# A two-helix minibinder against a Prevotella DUF4252 protein

The starting design is a 76-residue minibinder that lays two helices across the strands and a helix of a DUF4252 domain-containing protein from Prevotella sp. oral taxon 376. Every structure and binding outcome here is computed, not measured.

Target: MKTVMTIATLFLWWTMPSFAQKDLQIGQAFERFGRSKGCKLVVLNDAELKGYRLRVYKALTYKRLSGEVSEYLKADRKKARKIREVVAEGRITSGYYQMPSSQKGINRYILFANETDQSGALIYIEGTLESDDILKLCYGKR

Starting design: EEEEEEEEEEEEEEEEESEKEKERNAFKLFIFYVARLAAKASELSSADEGNQETAQIILQIAFNTAQNELEKIFNQ

Folding the sequences together gives this model.
Amino acid sequence: MKTVMTIATLFLWWTMPSFAQKDLQIGQAFERFGRSKGCKLVVLNDAELKGYRLRVYKALTYKRLSGEVSEYLKADRKKARKIREVVAEGRITSGYYQMPSSQKGINRYILFANETDQSGALIYIEGTLESDDILKLCYGKR
Amino acid sequence: EEEEEEEEEEEEEEEEESEKEKERNAFKLFIFYVARLAAKASELSSADEGNQETAQIILQIAFNTAQNELEKIFNQ
């Protein structure tokens, strides 16, 4: 009985991780713009990258939505630990944020960069990796 | 003596700020390479939301390519 309930609970939990970004405004950006013209959304669950396990990887590229994506990000960044942020002409052009997580041992990160006033990329990473691990992936040294 | 220390400290601060800017630019390019390469490869392979194995391979290639390109920037 105890084992059966544990299995059922884990099953429901696996179906619920698709809602892990419901408390984040950028989740709405992925939902609204993932199928928009000029946008591409890539979603991976339970991925592995260079020995790190990613529970969720989402990446959105966009061509006409920098302003709208930035507005969703502004709301989320108010609650974030800002690891890196670049501001130019009063606008955020890139950023690396760690969001609060209610799941023990799971960290949530937002990576954001605008190439122009219109185009850019938004990345969400959720997993067991630490913030320095993402920087190591970026710069190639471990 | 103190004037020499201040000049050396100022030069170190300027070099540190230049390296920080280089790192910020590289991080921005990393984000673009990872997101755009994954999106492009997914489009070319017809890897939609249901083909996780292909998308996983594409993500690994995108990260490796991004790291290689950043290495060129830092080796300039």

On the binder's first helix, Phe27, Phe30 and Ile31 cover a hydrophobic patch formed by target Leu111, Ile123, Leu137 and Cys138. The second helix runs from target Leu44 to Tyr139. Each variant is made from the incumbent, the best design so far. Edited residues are always the binder's.

Variant 1. Glu11Arg reverses a charge in the first helix, at a position with no steady target contact. The edit is predicted to be harmless but no help, and is not kept. Arg11 also stays clear of the target, which probably explains the tie.

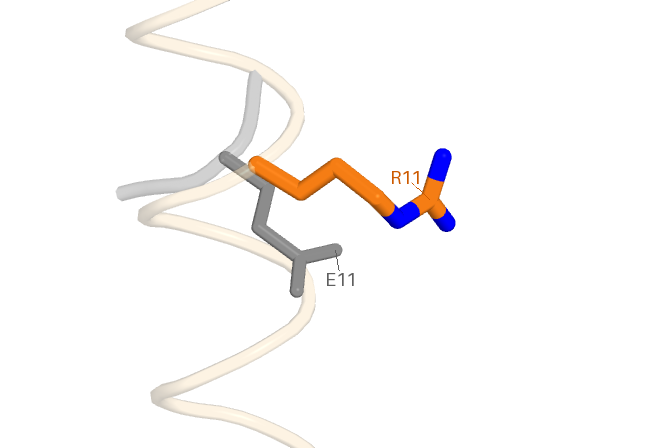
Glu11Arg, with the old side chain gray and the new one orange; target residues, blue in the close-ups, are too distant to appear. In every panel, a dashed line is a polar contact in that particular model; the text counts only contacts that most of the models share.

Variant 2. Ala35Asn+Gln60Tyr replaces an alanine resting on target Ile123 and a glutamine hydrogen-bonded to the backbone of target Glu48. The pair is predicted to diminish binding, and no reliable pose emerges. A polar amide may suit the hydrophobic spot poorly, but either edit could be responsible.

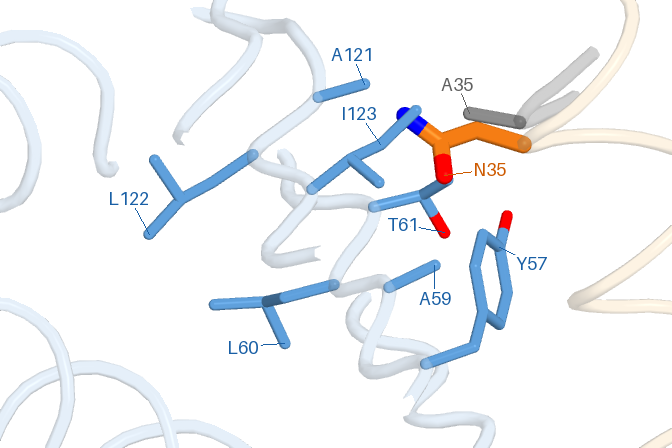
Ala35Asn amid target Tyr57, Ala59, Ala121 and Ile123.

Variant 3. Ala35Leu+Phe74Met changes the same alanine and a ring that lies on target Tyr139. This variant scores below the incumbent, and its placement is uncertain. Both replacements for Ala35 are larger, so space may be tight there, though neither is tested alone.

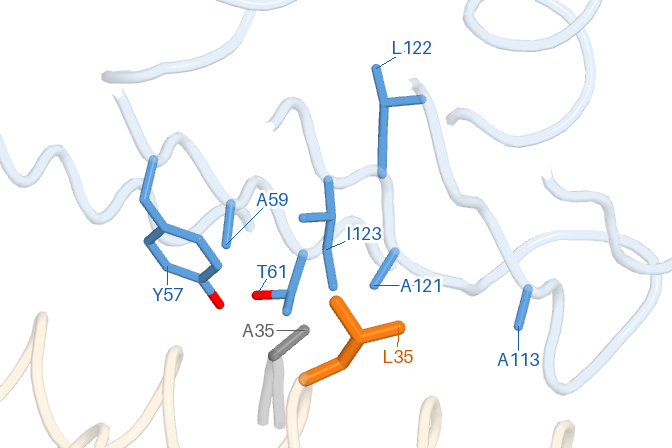
Ala35Leu near target Tyr57, Ala113, Ala121 and Ile123.

Variant 4. Ala55Asn+Gln67His alters the second helix, where Ala55 touches target Leu44 and Gln67 hydrogen-bonds to target Lys50 and the Leu137 backbone. The pair is expected to enhance affinity greatly and becomes the incumbent. Asn55 stays on Leu44, while His67 bonds to the backbone of target Cys138 and Gly140 and leans on Tyr139. Binder Ile58 also reaches target Leu44. A ring that both packs and hydrogen-bonds plausibly suits the end of the target helix, but the two edits share the credit.

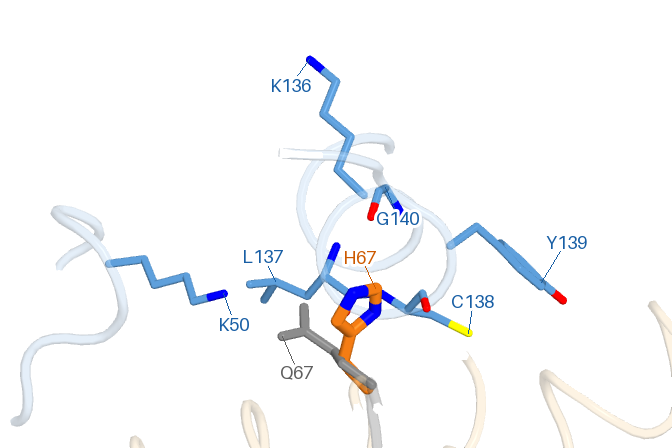
Gln67His beside target Lys50, Cys138, Tyr139 and Gly140.

Variant 5. Phe30Tyr adds a hydroxyl to the ring lying against target Leu137 and Cys138. It is predicted to bind far worse, with no dependable pose. The likely cost is burying a polar group among hydrophobic side chains.

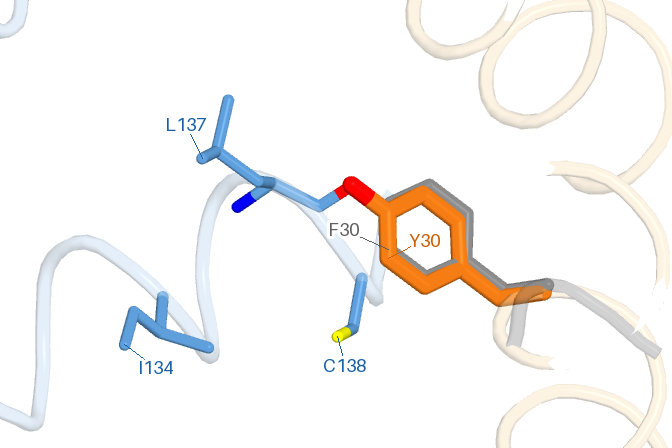
Phe30Tyr facing target Ile134, Leu137 and Cys138.

Variant 6. Phe30Met trades that ring on target Leu137 and Cys138 for a flexible chain. The edit is predicted to be very harmful. Met30 retains only Cys138, and binder Phe27 slips from target Leu135 and Cys138 toward Ser94 and Gly95. A broad, rigid side chain at 30 may be needed to seat the helix.

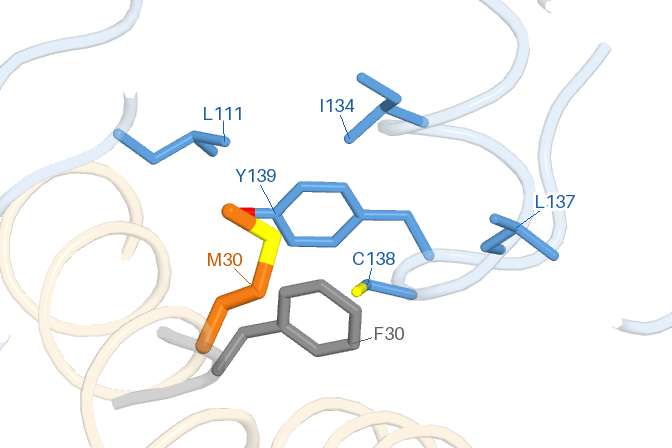
Phe30Met near target Leu111, Ile134, Leu137 and Cys138.

Variant 7. Glu23Tyr replaces a residue with a backbone hydrogen bond to target Tyr139. It scores far below the incumbent. Tyr23 keeps that bond and adds packing on Tyr139, while binder Ser42, Ile58 and Phe63 lose their respective contacts with target Val42, Leu44 and Tyr57. The binder may have shifted, but the local contacts do not explain the drop.

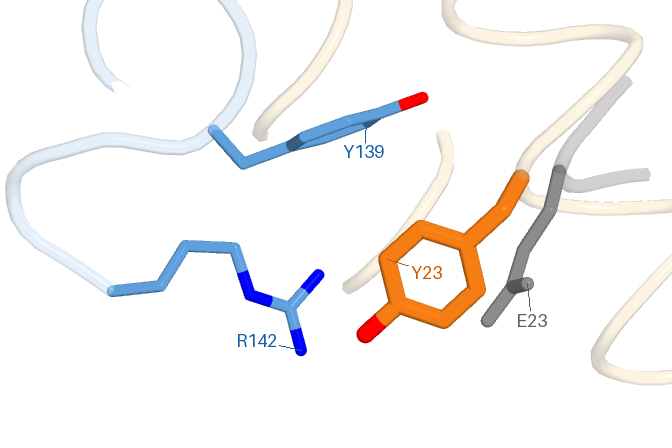
Glu23Tyr with target Tyr139 and Arg142.

Variant 8. Glu23Lys+Phe27Leu+Leu59Tyr+Gln60Asn spans both helices. Glu23 bonds to target Tyr139, Phe27 nestles among target Tyr96, Leu111, Leu135, Cys138 and Tyr139, Leu59 covers target Leu44, Leu54 and Tyr57, and Gln60 grazes target Leu49. The set is expected to reduce affinity sharply, and the complex cannot be modelled with confidence. Disturbing two hydrophobic anchors is a plausible cause, though no edit is isolated.

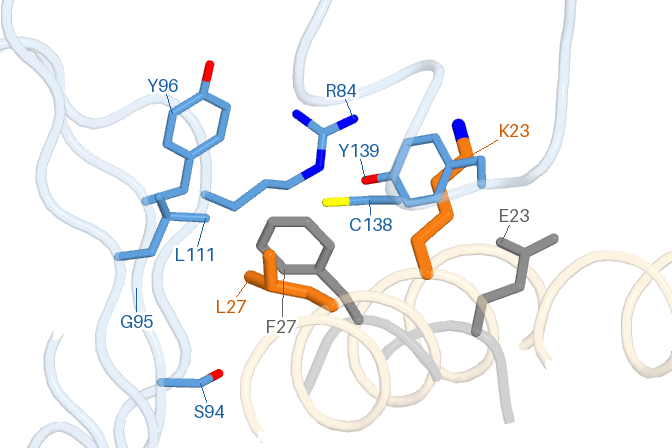
Phe27Leu and Glu23Lys near target Arg84, Tyr96, Leu111 and Tyr139.

Variant 9. Phe30Trp+Phe63Arg changes the ring on target Leu137 and Cys138 and the ring on target Leu49, Tyr57 and Leu137. The pair is predicted to bind much worse and yields no trustworthy pose. Arginine would bring positive charge close to target Lys50, a possible penalty that this variant cannot separate from the tryptophan's effect.

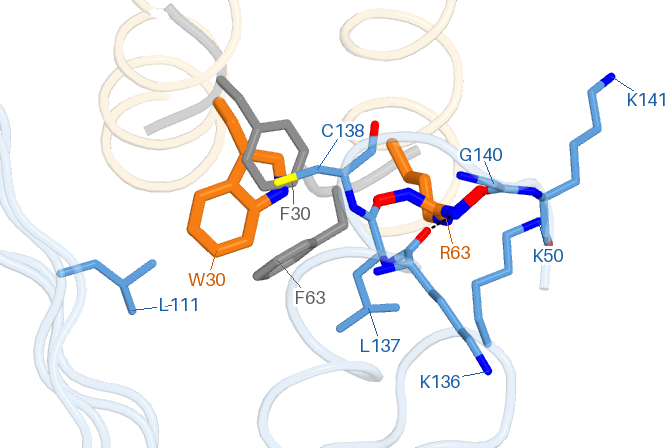
Phe63Arg and Phe30Trp around target Lys50, Leu111, Leu137 and Cys138.

Variant 10. Glu23Asp+Asn55Asp shortens the residue bonded to target Tyr139 and puts a charge on the one touching target Leu44. It is predicted to diminish binding severely, leaving the pose unresolved. Asp55 may be unwelcome between that leucine and acidic target Asp46, though Asp23 could also contribute.

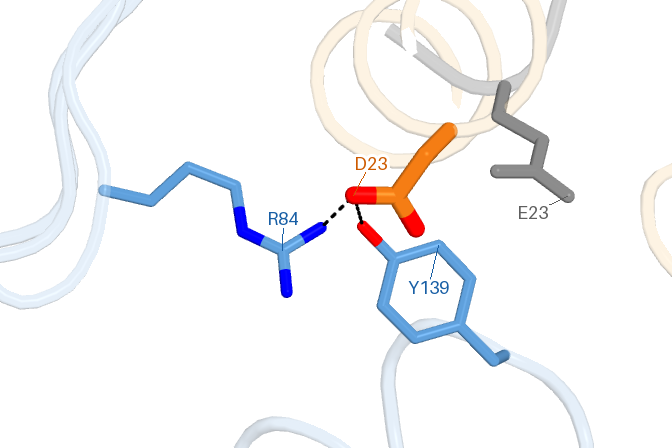
Glu23Asp beside target Arg84 and Tyr139.

Variant 11. Arg24Ile swaps a long, charged side chain on target Val86 for a branched hydrophobic one. The edit is predicted to be strongly harmful. Ile24 still touches Val86, but farther off, binder Ala38, Ser42 and Ile58 lose target Tyr57, Val42 and Leu44 respectively. The contact at position 24 itself offers no explanation.

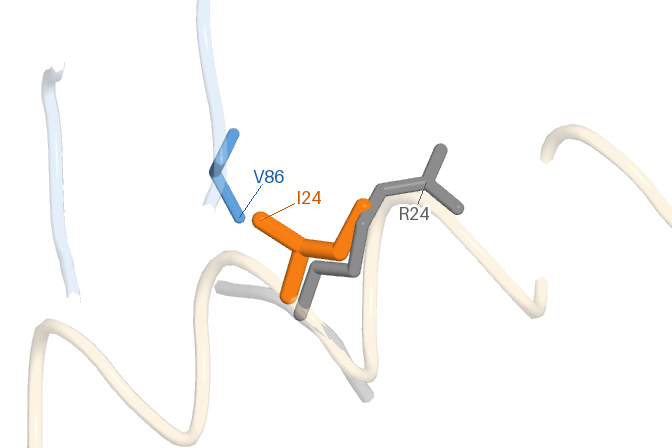
Arg24Ile next to target Val86.

Variant 12. Gln52Arg adds a positive charge to a residue that rests against target Asp46. It is predicted to boost binding and is carried forward. Arg52 keeps the packing and forms a salt bridge with Asp46, while binder Gln56 regains a hydrogen bond to the target Glu48 backbone. Charge pairing with this acidic loop is the likely benefit.

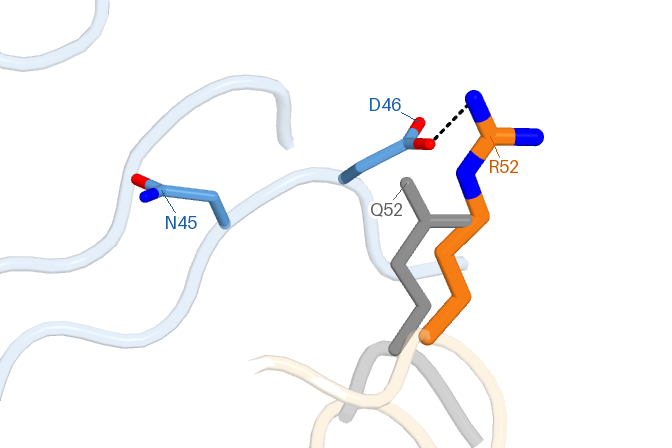
Gln52Arg beside target Asn45 and Asp46.

Variant 13. In Lys20Glu+Phe27Leu+Asn64Asp+His67Glu, the old Lys20 has no lasting contact, Phe27 fills the patch around target Leu111 and Cys138, Asn64 bonds to target Lys50, and His67 holds target Cys138 and Tyr139. The variant scores far below the incumbent. Salt bridges appear from Glu67 to target Lys50 and from binder Glu23 to target Arg142, but Leu27 touches only target Ser94, Gly95 and Tyr96. The new charge pairs apparently cannot repay the lost packing and the loss of His67's backbone bond.

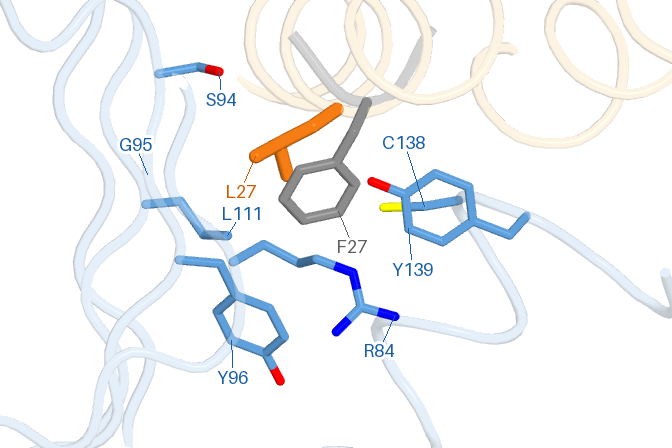
Phe27Leu among target Ser94, Tyr96, Leu111 and Cys138.

Variant 14. Phe30Trp+Val34Met+Ala39Ile+Gln56Ser replaces Phe30 on target Leu137 and Cys138, Val34 on target Tyr57 and Ile123, Ala39 on target Lys40, and Gln56 on target Ala47 and Glu48. The set is predicted to bind better and becomes the incumbent. Trp30 additionally reaches target Ile134, and Ile39 extends to target Val42 and Thr61. Met34 makes a backbone hydrogen bond to Tyr57, and Ser56 preserves the bond to the Glu48 backbone. Wider hydrophobic coverage probably helps, although no edit can be singled out. Since Trp30 fits here, Arg63 becomes the stronger suspect in variant 9.

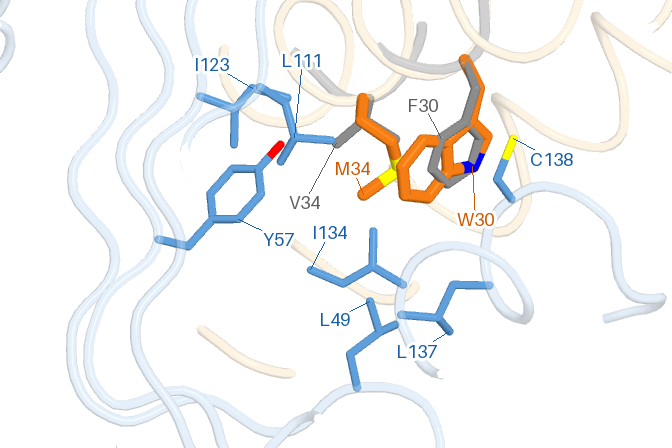
Phe30Trp and Val34Met against target Tyr57, Ile123, Ile134 and Leu137.

Variant 15. Phe63Glu+Glu71Gln changes a ring touching target Leu49, Lys50, Leu137 and Arg142, and an acid that only brushes Arg142. Predicted binding is about unchanged, so the incumbent stays. Glu63 still packs on both leucines and forms salt bridges with Lys50 and Arg142, while Gln71 skims target Gly140. Those bridges may offset the missing ring, which would also fit the poor showing of Arg63.

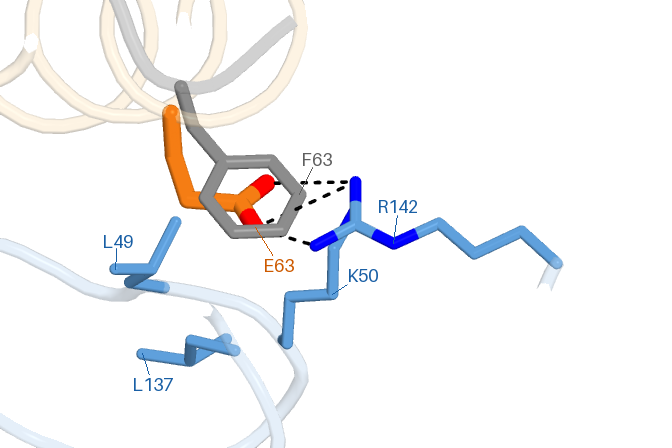
Phe63Glu among target Leu49, Lys50, Leu137 and Arg142.

Variant 16. Glu23Val+Ala38Val+Asn51Ser+Arg52Trp replaces Glu23 on target Tyr139, Ala38 on target Tyr57, a loop asparagine with no steady partner, and Arg52, which lies on target Asp46 but near the like charge of target Arg53. The variant scores level with the incumbent and is not kept. Val23 lets go of the target, Val38 adds target Val42, Ser51 just reaches Asp46, and Trp52 spreads over target Asp46, Ala47 and Glu48. Gains and losses may cancel.

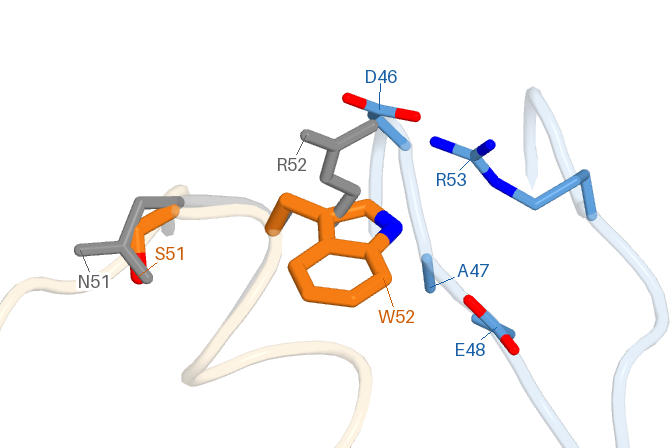
Arg52Trp and Asn51Ser near target Asp46, Ala47, Glu48 and Arg53.

The best design is variant 14, carrying Phe30Trp+Val34Met+Ala39Ile+Gln52Arg+Ala55Asn+Gln56Ser+Gln67His. It is predicted to bind far better than the start, and its interface is modelled with confidence.

Final design: EEEEEEEEEEEEEEEEESEKEKERNAFKLWIFYMARLAIKASELSSADEGNRETNSIILQIAFNTAHNELEKIFNQ

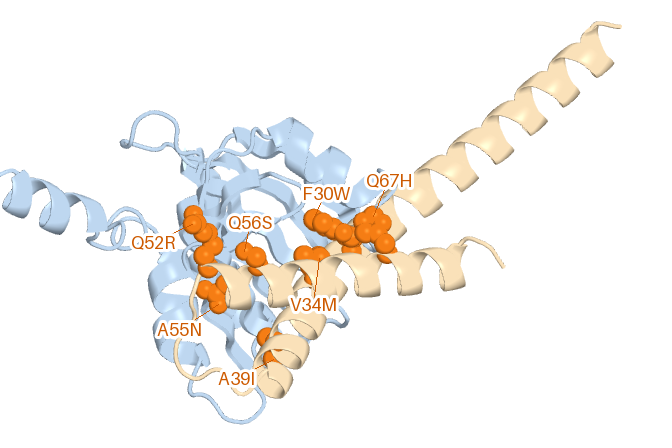
The final complex, with the target pale blue, the binder pale orange and side chains that differ from the start as orange spheres.

The predictions favor a hydrophobic core on the binder's first helix: Phe27 and Ile31 around target Leu111, and Phe or Trp at 30 against target Leu137 and Cys138. Small Ala35 on target Ile123 and the larger Met34 and Ile39 accompany this core, though the evidence for them comes from combined edits. On the second helix, they favor Leu59 over target Leu44 and Tyr57, Arg52 by target Asp46, and Asn55 together with His67, both hydrogen-bonding to target backbone. Position 63, beside the target's basic Lys50 and Arg142, appears to accept either Phe or Glu.

The edits to avoid are Tyr or Met at 30, Tyr at 23 and Ile at 24, each predicted to be very harmful alone. Leu27, larger residues at 35, Asp55 and Arg63 are suspect, having appeared only in combinations that score below the incumbent.